Interviewer: What chemical problem does this site pose for a binder?

Designer: The target is a transglycosylase SLT domain-containing protein from Acetobacteraceae. The site is largely helical, with nonpolar side chains lying among charged and polar ones. Our minibinder has to cover the greasy parts while leaving the polar groups with either a partner or access to water.

Interviewer: Here is the target sequence: MKIANDYGLDVGQLKHVIITPALKSLGLDGEAAVNLVTGTALAESHARYVQQINGPALGLWQMEPATHKDIWQNYLHYKPDLVAKLTFIMNGQERESQLMHNLAYGAALCRILYLRSKEPLPDAKDAVALSAYHKQVYNTQLGKANPQTNIPHFAAAIAA

And here is the starting binder: SPDEYVAIFRKAYKKLKKRMKREGNAKKGKIYSAAVVLDGIRYRAYFRYLGEEDGEFHLELLRVRQLTDDEPDAD

A model of the two together, with the target as the first chain:
Amino acid sequence: MKIANDYGLDVGQLKHVIITPALKSLGLDGEAAVNLVTGTALAESHARYVQQINGPALGLWQMEPATHKDIWQNYLHYKPDLVAKLTFIMNGQERESQLMHNLAYGAALCRILYLRSKEPLPDAKDAVALSAYHKQVYNTQLGKANPQTNIPHFAAAIAA
Amino acid sequence: SPDEYVAIFRKAYKKLKKRMKREGNAKKGKIYSAAVVLDGIRYRAYFRYLGEEDGEFHLELLRVRQLTDDEPDAD
């Protein structure tokens, strides 16, 4: 598979130094989850942009403020143990802006968005399945990212 | 550790809920806190009161702070 994209952060450091410990702090790690969250950052921002150009999305995972608010109001509000673990990650700082400047928080919220889905995680080493899962659950807009186009991102996440 | 935060918030929630039921004067939007001990270390956990629904107190978890030896347990 040909890697055609130029990533901002070193993918291995993003995966192993940032994402893996963040998900472990939530008790929501695992090879599939780590590869999915890593690949999502590569697909959404090339691990380069912390703010969307000409749009509202925030952080490496390109989460919109409305989505972030919905997760807190309609999912996390009823999950106090998970919120306690997030409070550890947040260290008492303002929630929304941390999507941009707290990579552990961005990774955590990405993982939590996937956790809301009732669909089981795909196989950790199946780039095709991970890309399809990202489209199905995370980036659901019609006519936007084609899951075939994102397969190299998830292959890179698996390989790192 | 994140697991210690879970334990601290759970202990603090139980303590605060009992106090709020006894006093009956909690105000929505105000910050309340309780001091607890976990493994010999004193902590204070902070919550925002969001109201009561179906007999349950709704608290927004805000932060935890370790207390120094000279800090009181009082609210």

How do they meet?

Designer: On the binder's first helix, P2, Y5, V6 and F9 lie against the target, and R10 forms a salt bridge with target D81. On its third strand, E60 pairs with target R95, and L61 rests on target V83 and A84. All structures and outcomes here come from computational predictions assessed at the interface, with nothing measured. Each design is compared with the template, meaning the best design so far.

Interviewer: Is the F9->V variant going to bind the target worse?

Designer: Yes, it is predicted to bind far worse. In the template, the ring of binder F9 covers target A84 and T87. With valine, the binder has no reliable placement on the target. Valine is still nonpolar, but probably too short to fill that space.

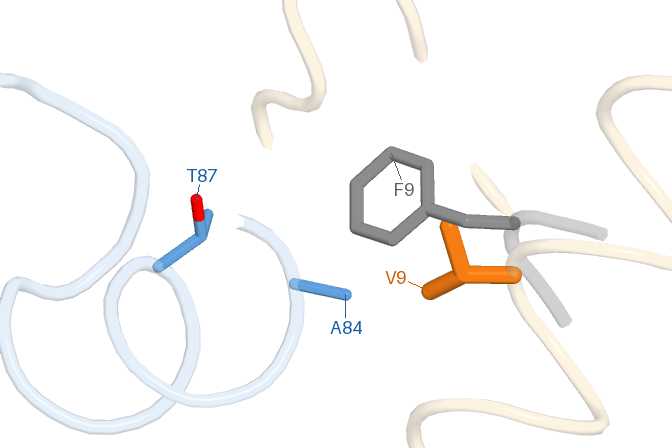
F9->V beside target A84 and T87, with the old side chain in gray, the new one in orange and target residues in blue. These views use one predicted model apiece and draw its polar contacts as dashes; the discussion ignores those that don't recur across predictions.

Interviewer: If L50->R went into the binder, would the complex be more or less stable?

Designer: About equally stable, by prediction. This position on the binder's second strand makes no consistent target contact with either side chain, which may be why it accepts a charge. The template keeps leucine.

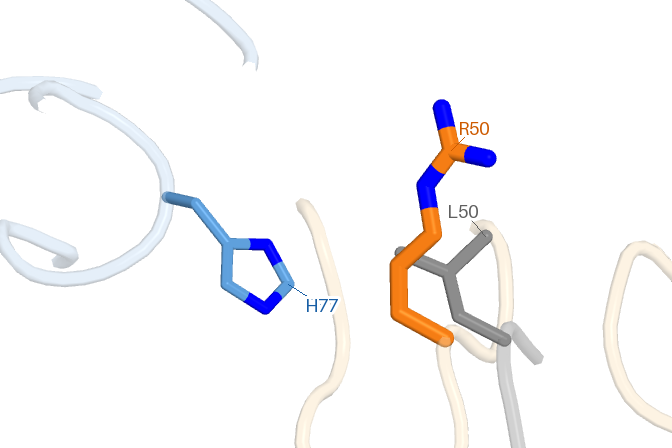
L50->R, shown with target H77.

Interviewer: Does P2->D render the binder less effective at binding the target?

Designer: Yes, the predicted loss is large. Binder P2, at the start of the first helix, nestles against target S25, K85 and F88. The aspartate design finds no convincing way to dock. Despite the nearby lysine, a carboxylate is probably costly to bury against the target's phenylalanine.

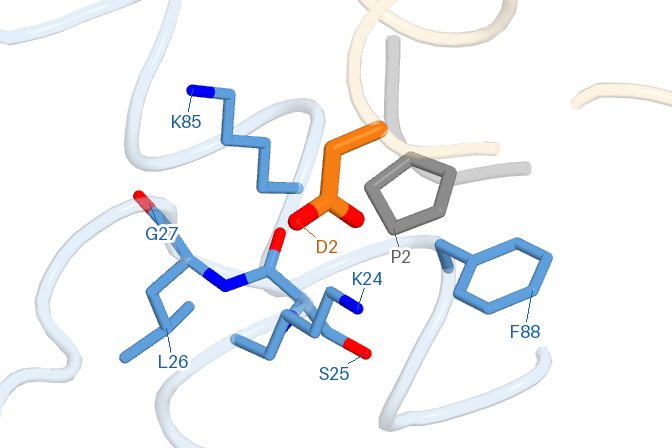
P2->D laid onto the template's pose, with target residues including S25, K85 and F88.

Interviewer: Is the R10->T variant going to bind worse?

Designer: Yes, predicted binding is worse. Binder R10 reaches from the first helix to the negative charge of target D81. Threonine is short and neutral, so it cannot make that salt bridge, a likely reason the binder's placement becomes uncertain.

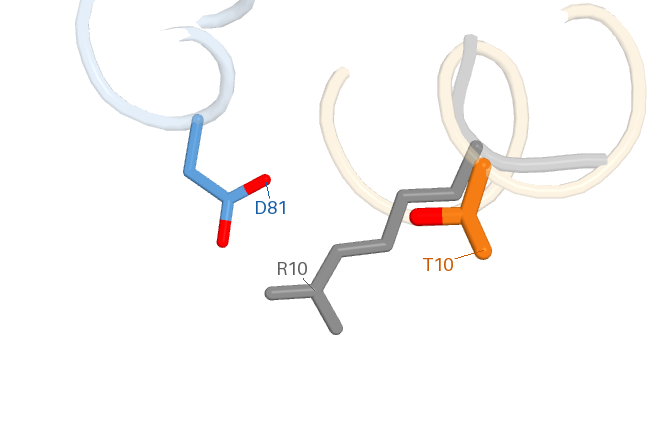
R10->T laid onto the template's pose, with target D81.

Interviewer: With Y5->F in the binder, would the complex be more or less stable?

Designer: Less stable, as modelled. Binder Y5 lies against target T87 and F88. Phenylalanine keeps the ring and drops only the hydroxyl, yet the design has no dependable bound arrangement. The hydroxyl seems to matter, though the contacts don't show why.

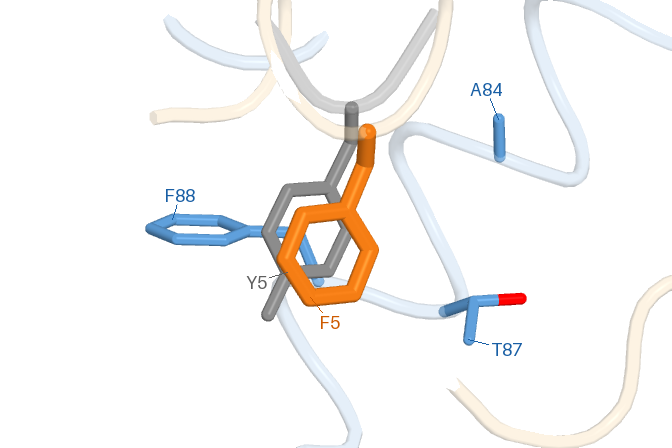
Y5->F beside target A84, T87 and F88.

Interviewer: Does P2->W make the binder less effective?

Designer: Yes, far less effective in the prediction. Proline's fit against target S25, K85 and F88 gives way to an uncertain placement. Since both a small charged residue and a large aromatic one do badly, I infer that this spot suits proline's compact, rigid ring.

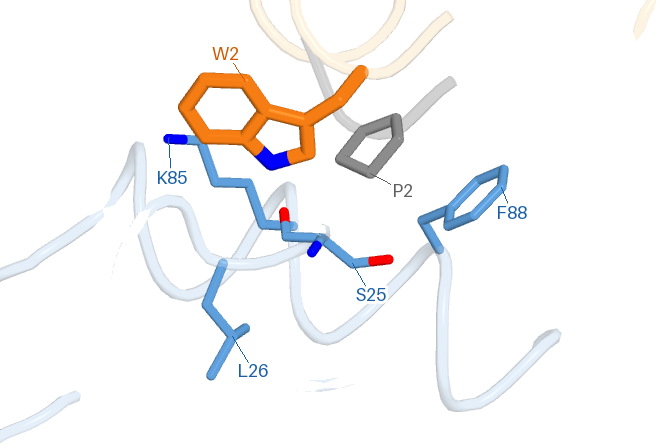
P2->W laid onto the template's pose, with target S25, L26, K85 and F88.

Interviewer: Is the E60->I variant going to bind worse?

Designer: No, it is expected to bind about equally. Binder E60 gives up its salt bridge to target R95, and isoleucine instead meets target W72, H77 and V83. Elsewhere, binder Y5, F9 and L50 gain contact with target A84, P80 and H77 respectively, while binder F9 leaves target T87 and binder L61 leaves target V83. The gains and losses appear to cancel, and the template stays.

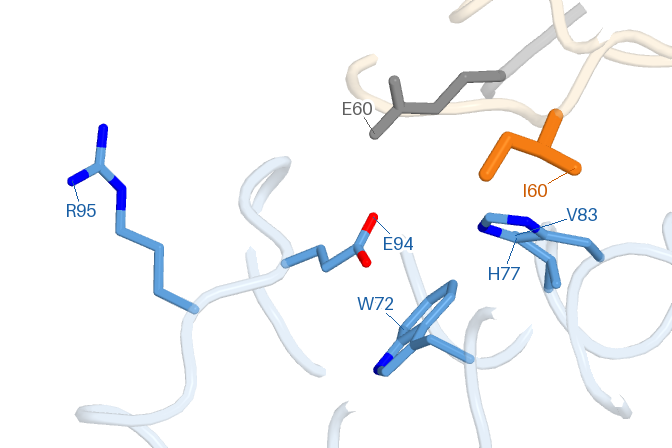
E60->I with target W72, H77, V83, E94 and R95.

Interviewer: If F47->L went in, would the complex be more or less stable?

Designer: Much more stable, by prediction, so this design becomes the template. Neither side chain at this second-strand position holds a contact with the target. Instead, binder Y5 gains target A84, binder F9 trades target T87 for P80, and binder L50 gains target H77. Binder V6 loses target A84, and binder L61 loses target V83.

The smaller residue may let the helix and sheet settle differently. But most of these shifts also accompany E60->I, so the contacts alone don't explain the size of the gain.

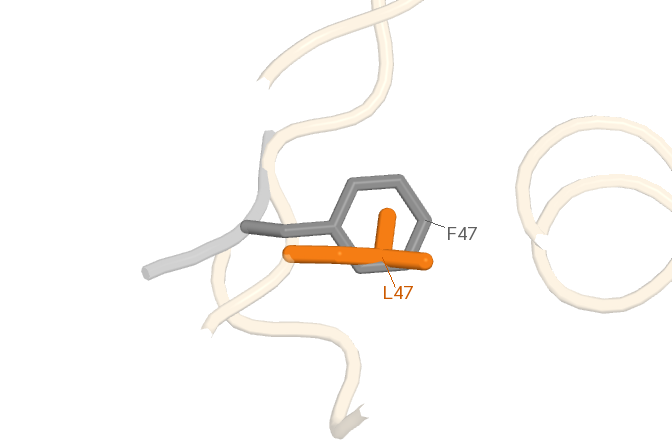
F47->L, with no target residue close enough to be drawn.

Interviewer: Does E53->S render the binder less effective?

Designer: Yes, less effective as computed. In the template, binder E53 on the second strand hydrogen bonds to target H77 and Y78. Serine makes no lasting target contact. It can form hydrogen bonds too, but presumably lacks the reach for these partners.

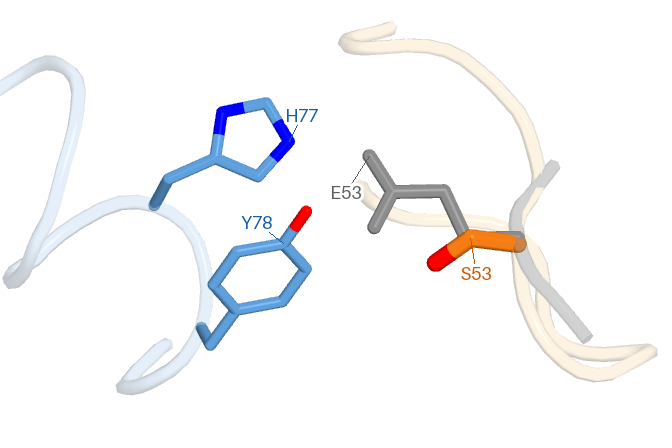
E53->S beside target H77 and Y78.

Interviewer: Is the F9->P variant going to bind worse?

Designer: Yes, far worse in the prediction. Binder F9 now sits on target P80 and A84, and the proline design has no trustworthy placement. Like valine, proline removes the broad aromatic surface. It also lacks the backbone NH needed within a helix, so it may distort the segment carrying the neighbouring contacts.

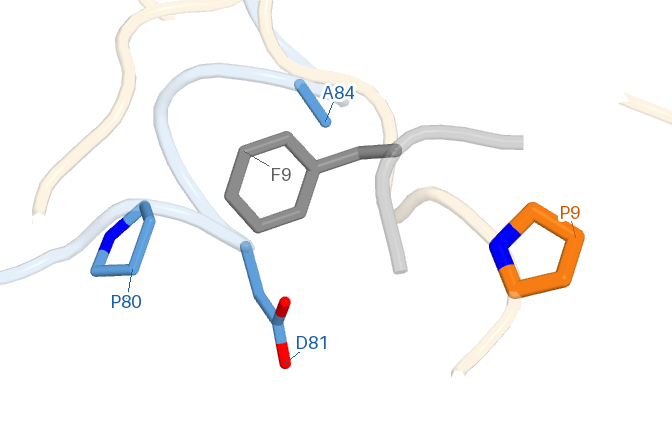
F9->P laid onto the template's pose, with target P80, D81 and A84.

Interviewer: Would E60->M leave the complex more or less stable?

Designer: About equally stable, as modelled. Methionine exchanges the salt bridge with target R95 for contact with target W72, H77 and V83, much as isoleucine does. Meanwhile, binder E53 loses its hydrogen bond to target H77, and binder H58 comes away from target Y78. The new nonpolar contact seems only to repay those losses, so the edit is not kept.

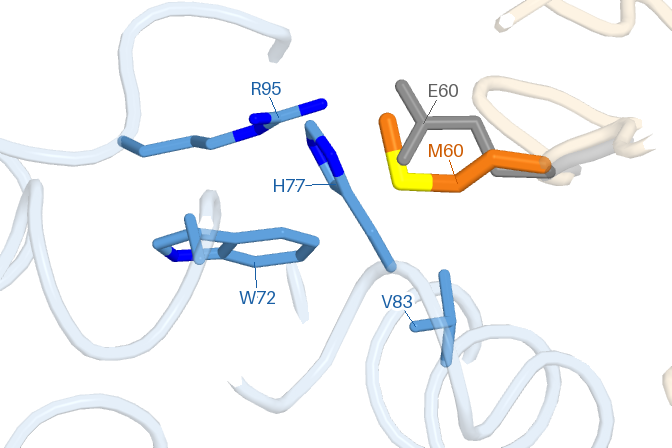
E60->M with target W72, H77, V83 and R95.

Interviewer: Does Y5->L make the binder less effective?

Designer: Yes, predicted binding falls sharply. Binder Y5 spans target A84, T87 and F88 in this template. Leucine keeps the latter two but misses A84, and binder E53 loses its hydrogen bond to target H77. A branched aliphatic side chain apparently cannot replace tyrosine's long, flat ring and polar tip.

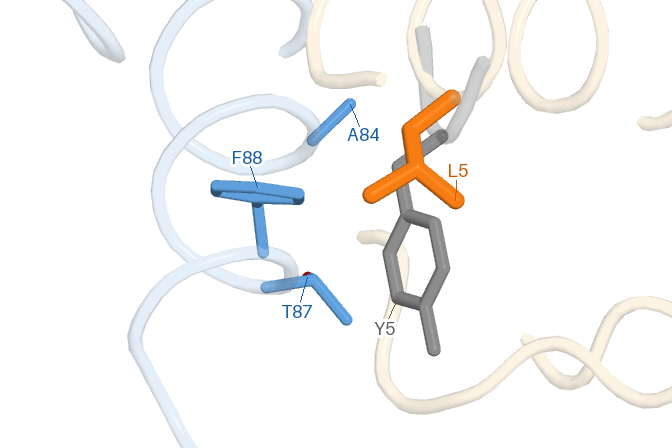
Y5->L beside target A84, T87 and F88.

Interviewer: Is the E60->H variant going to bind worse?

Designer: No, it is predicted to bind better, and the edit joins F47->L in the template. The salt bridge to target R95 goes, but histidine fits against target W72, H77, P80 and V83, and hydrogen bonds to the backbone of target L76 and H77.

Isoleucine and methionine reach much of the same patch and only break even. Histidine's advantage plausibly comes from combining a flat packing surface with ring nitrogens that can satisfy the target's backbone polar groups.

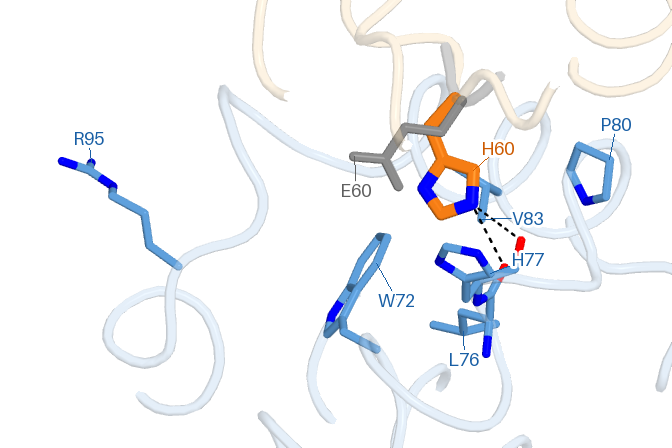
E60->H with target W72, L76, H77, P80, V83 and R95.

Interviewer: If Y5->W went in, would the complex be more or less stable?

Designer: Less stable, by prediction. Tryptophan still touches target T87 and F88, but loses the contact tyrosine makes with target A84. Taken with phenylalanine and leucine, this suggests that the position depends on tyrosine's particular shape and hydroxyl more than on bulk or greasiness.

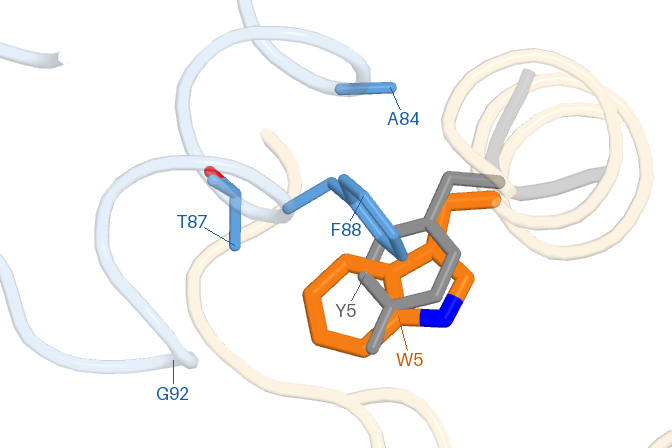
Y5->W with target A84, T87, F88 and G92.

Interviewer: Does L61->N render the binder less effective?

Designer: Yes, far less effective as modelled. In this template, binder L61 on the third strand leans on target A84 and T87, and its backbone hydrogen bonds to that threonine. With asparagine, the docking is unresolved. The two side chains are of similar size, so the likely trouble is a polar amide where nonpolar packing is needed.

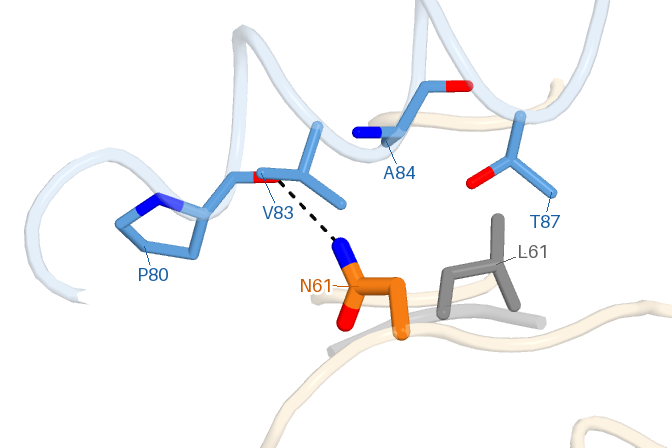
L61->N beside target P80, V83, A84 and T87.

Interviewer: Is the L61->P variant going to bind worse?

Designer: Yes, computed binding is far worse. Proline touches target P80, V83 and A84, but loses both the packing and the backbone hydrogen bond with target T87. Binder F9 and H60 also lose target P80. Proline has no backbone NH and fits poorly in strands, so I suspect this position needs a normal backbone as well as a nonpolar side chain.

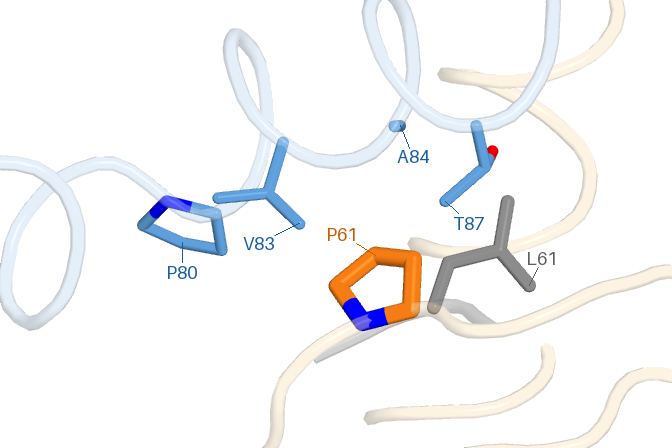
L61->P beside target P80, V83, A84 and T87.

Interviewer: With V6->E, would the complex be more or less stable?

Designer: Much less stable in the prediction. Binder V6, on the first helix, tucks against target D81 and K85, whereas the glutamate design has no clear bound position. Glutamate might in principle pair with the lysine, but it probably crowds the spot and brings a negative charge too near the aspartate.

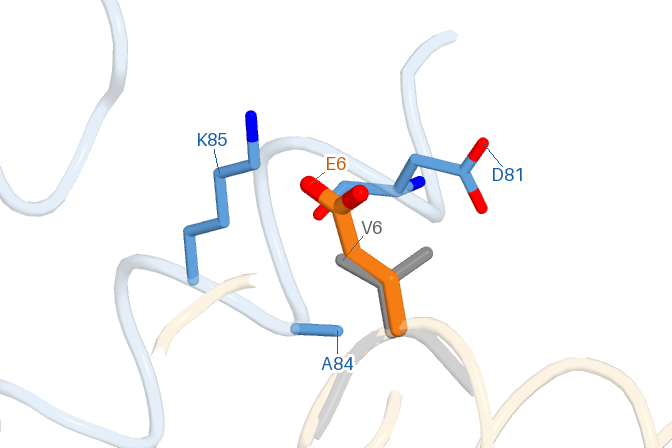
V6->E laid onto the template's pose, with target D81, A84 and K85.

Interviewer: Does R48->V make the binder less effective?

Designer: Yes, it is expected to be far less effective. Binder R48, on the second strand, only grazes target Q93, and valine has no persistent target contact. So small a change in contacts doesn't explain so large a loss. Arginine might contribute through longer-range charge effects or by supporting the binder's fold.

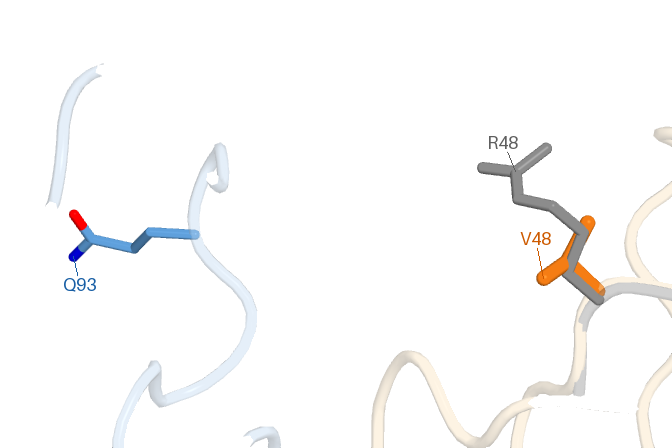
R48->V, shown with target Q93.

Interviewer: Is the I31->G variant going to bind worse?

Designer: No, about equally, by prediction. Neither residue at this position on the binder's first strand engages the target consistently. Binder R48 gains a salt bridge with target E94, but that brings no net advantage, and the template keeps isoleucine.

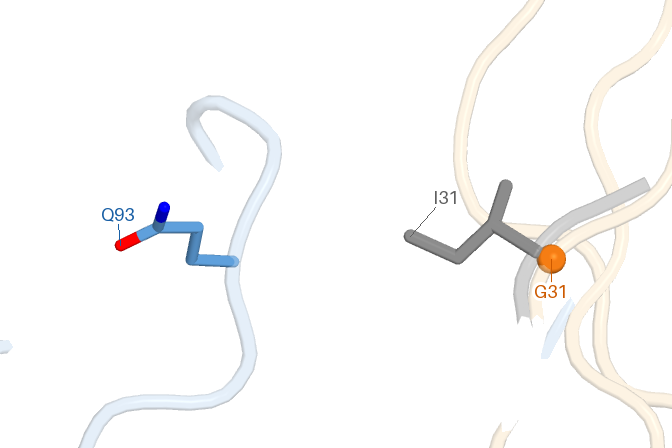
I31->G, shown with target Q93.

Interviewer: Which design comes out best overall?

Designer: The one carrying F47->L and E60->H. It is predicted to bind far better than the starting binder, and its interface is modelled with confidence.

Its sequence is: SPDEYVAIFRKAYKKLKKRMKREGNAKKGKIYSAAVVLDGIRYRAYLRYLGEEDGEFHLHLLRVRQLTDDEPDAD

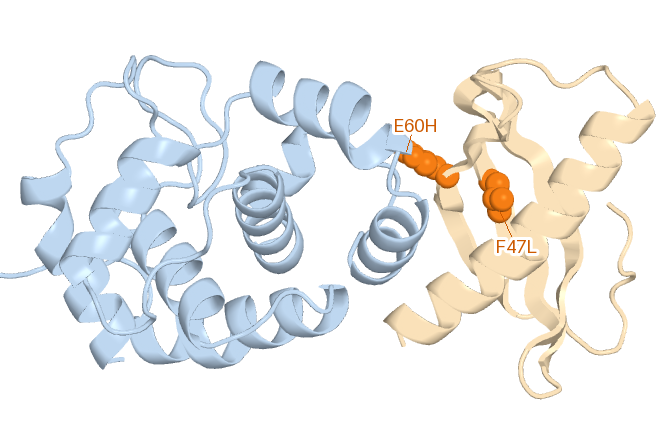
The whole final complex, with the target in pale blue, the binder in pale orange and the side chains from F47->L and E60->H as orange spheres.

Interviewer: So what does this target want from a binder?

Designer: The predictions favor a closely fitted helix beside a sheet that both packs and hydrogen bonds. On the binder's helix, that means a compact P2 against target S25, K85 and F88, and Y5 across target A84, T87 and F88. It also means a small nonpolar V6 by target D81 and K85, an aromatic F9 over target P80 and A84, and a positive R10 for target D81.

On the binder's sheet, they favor E53, long enough to hydrogen bond to target H77 and Y78, with binder L50 and H58 packing nearby. Binder position 60 does best with histidine, which both covers the patch around target W72 and bonds to the target's backbone. Binder L61 supplies nonpolar contact and a backbone hydrogen bond to target T87. Leucine at binder position 47 and arginine at 48 are also favored, despite little or no direct contact.

The predictions argue against negative charge at binder positions 2 and 6, bulk at 2, replacing the tyrosine at 5, shorter side chains at 9, 10, 48 and 53, a polar amide at 61, and proline at 9 or 61.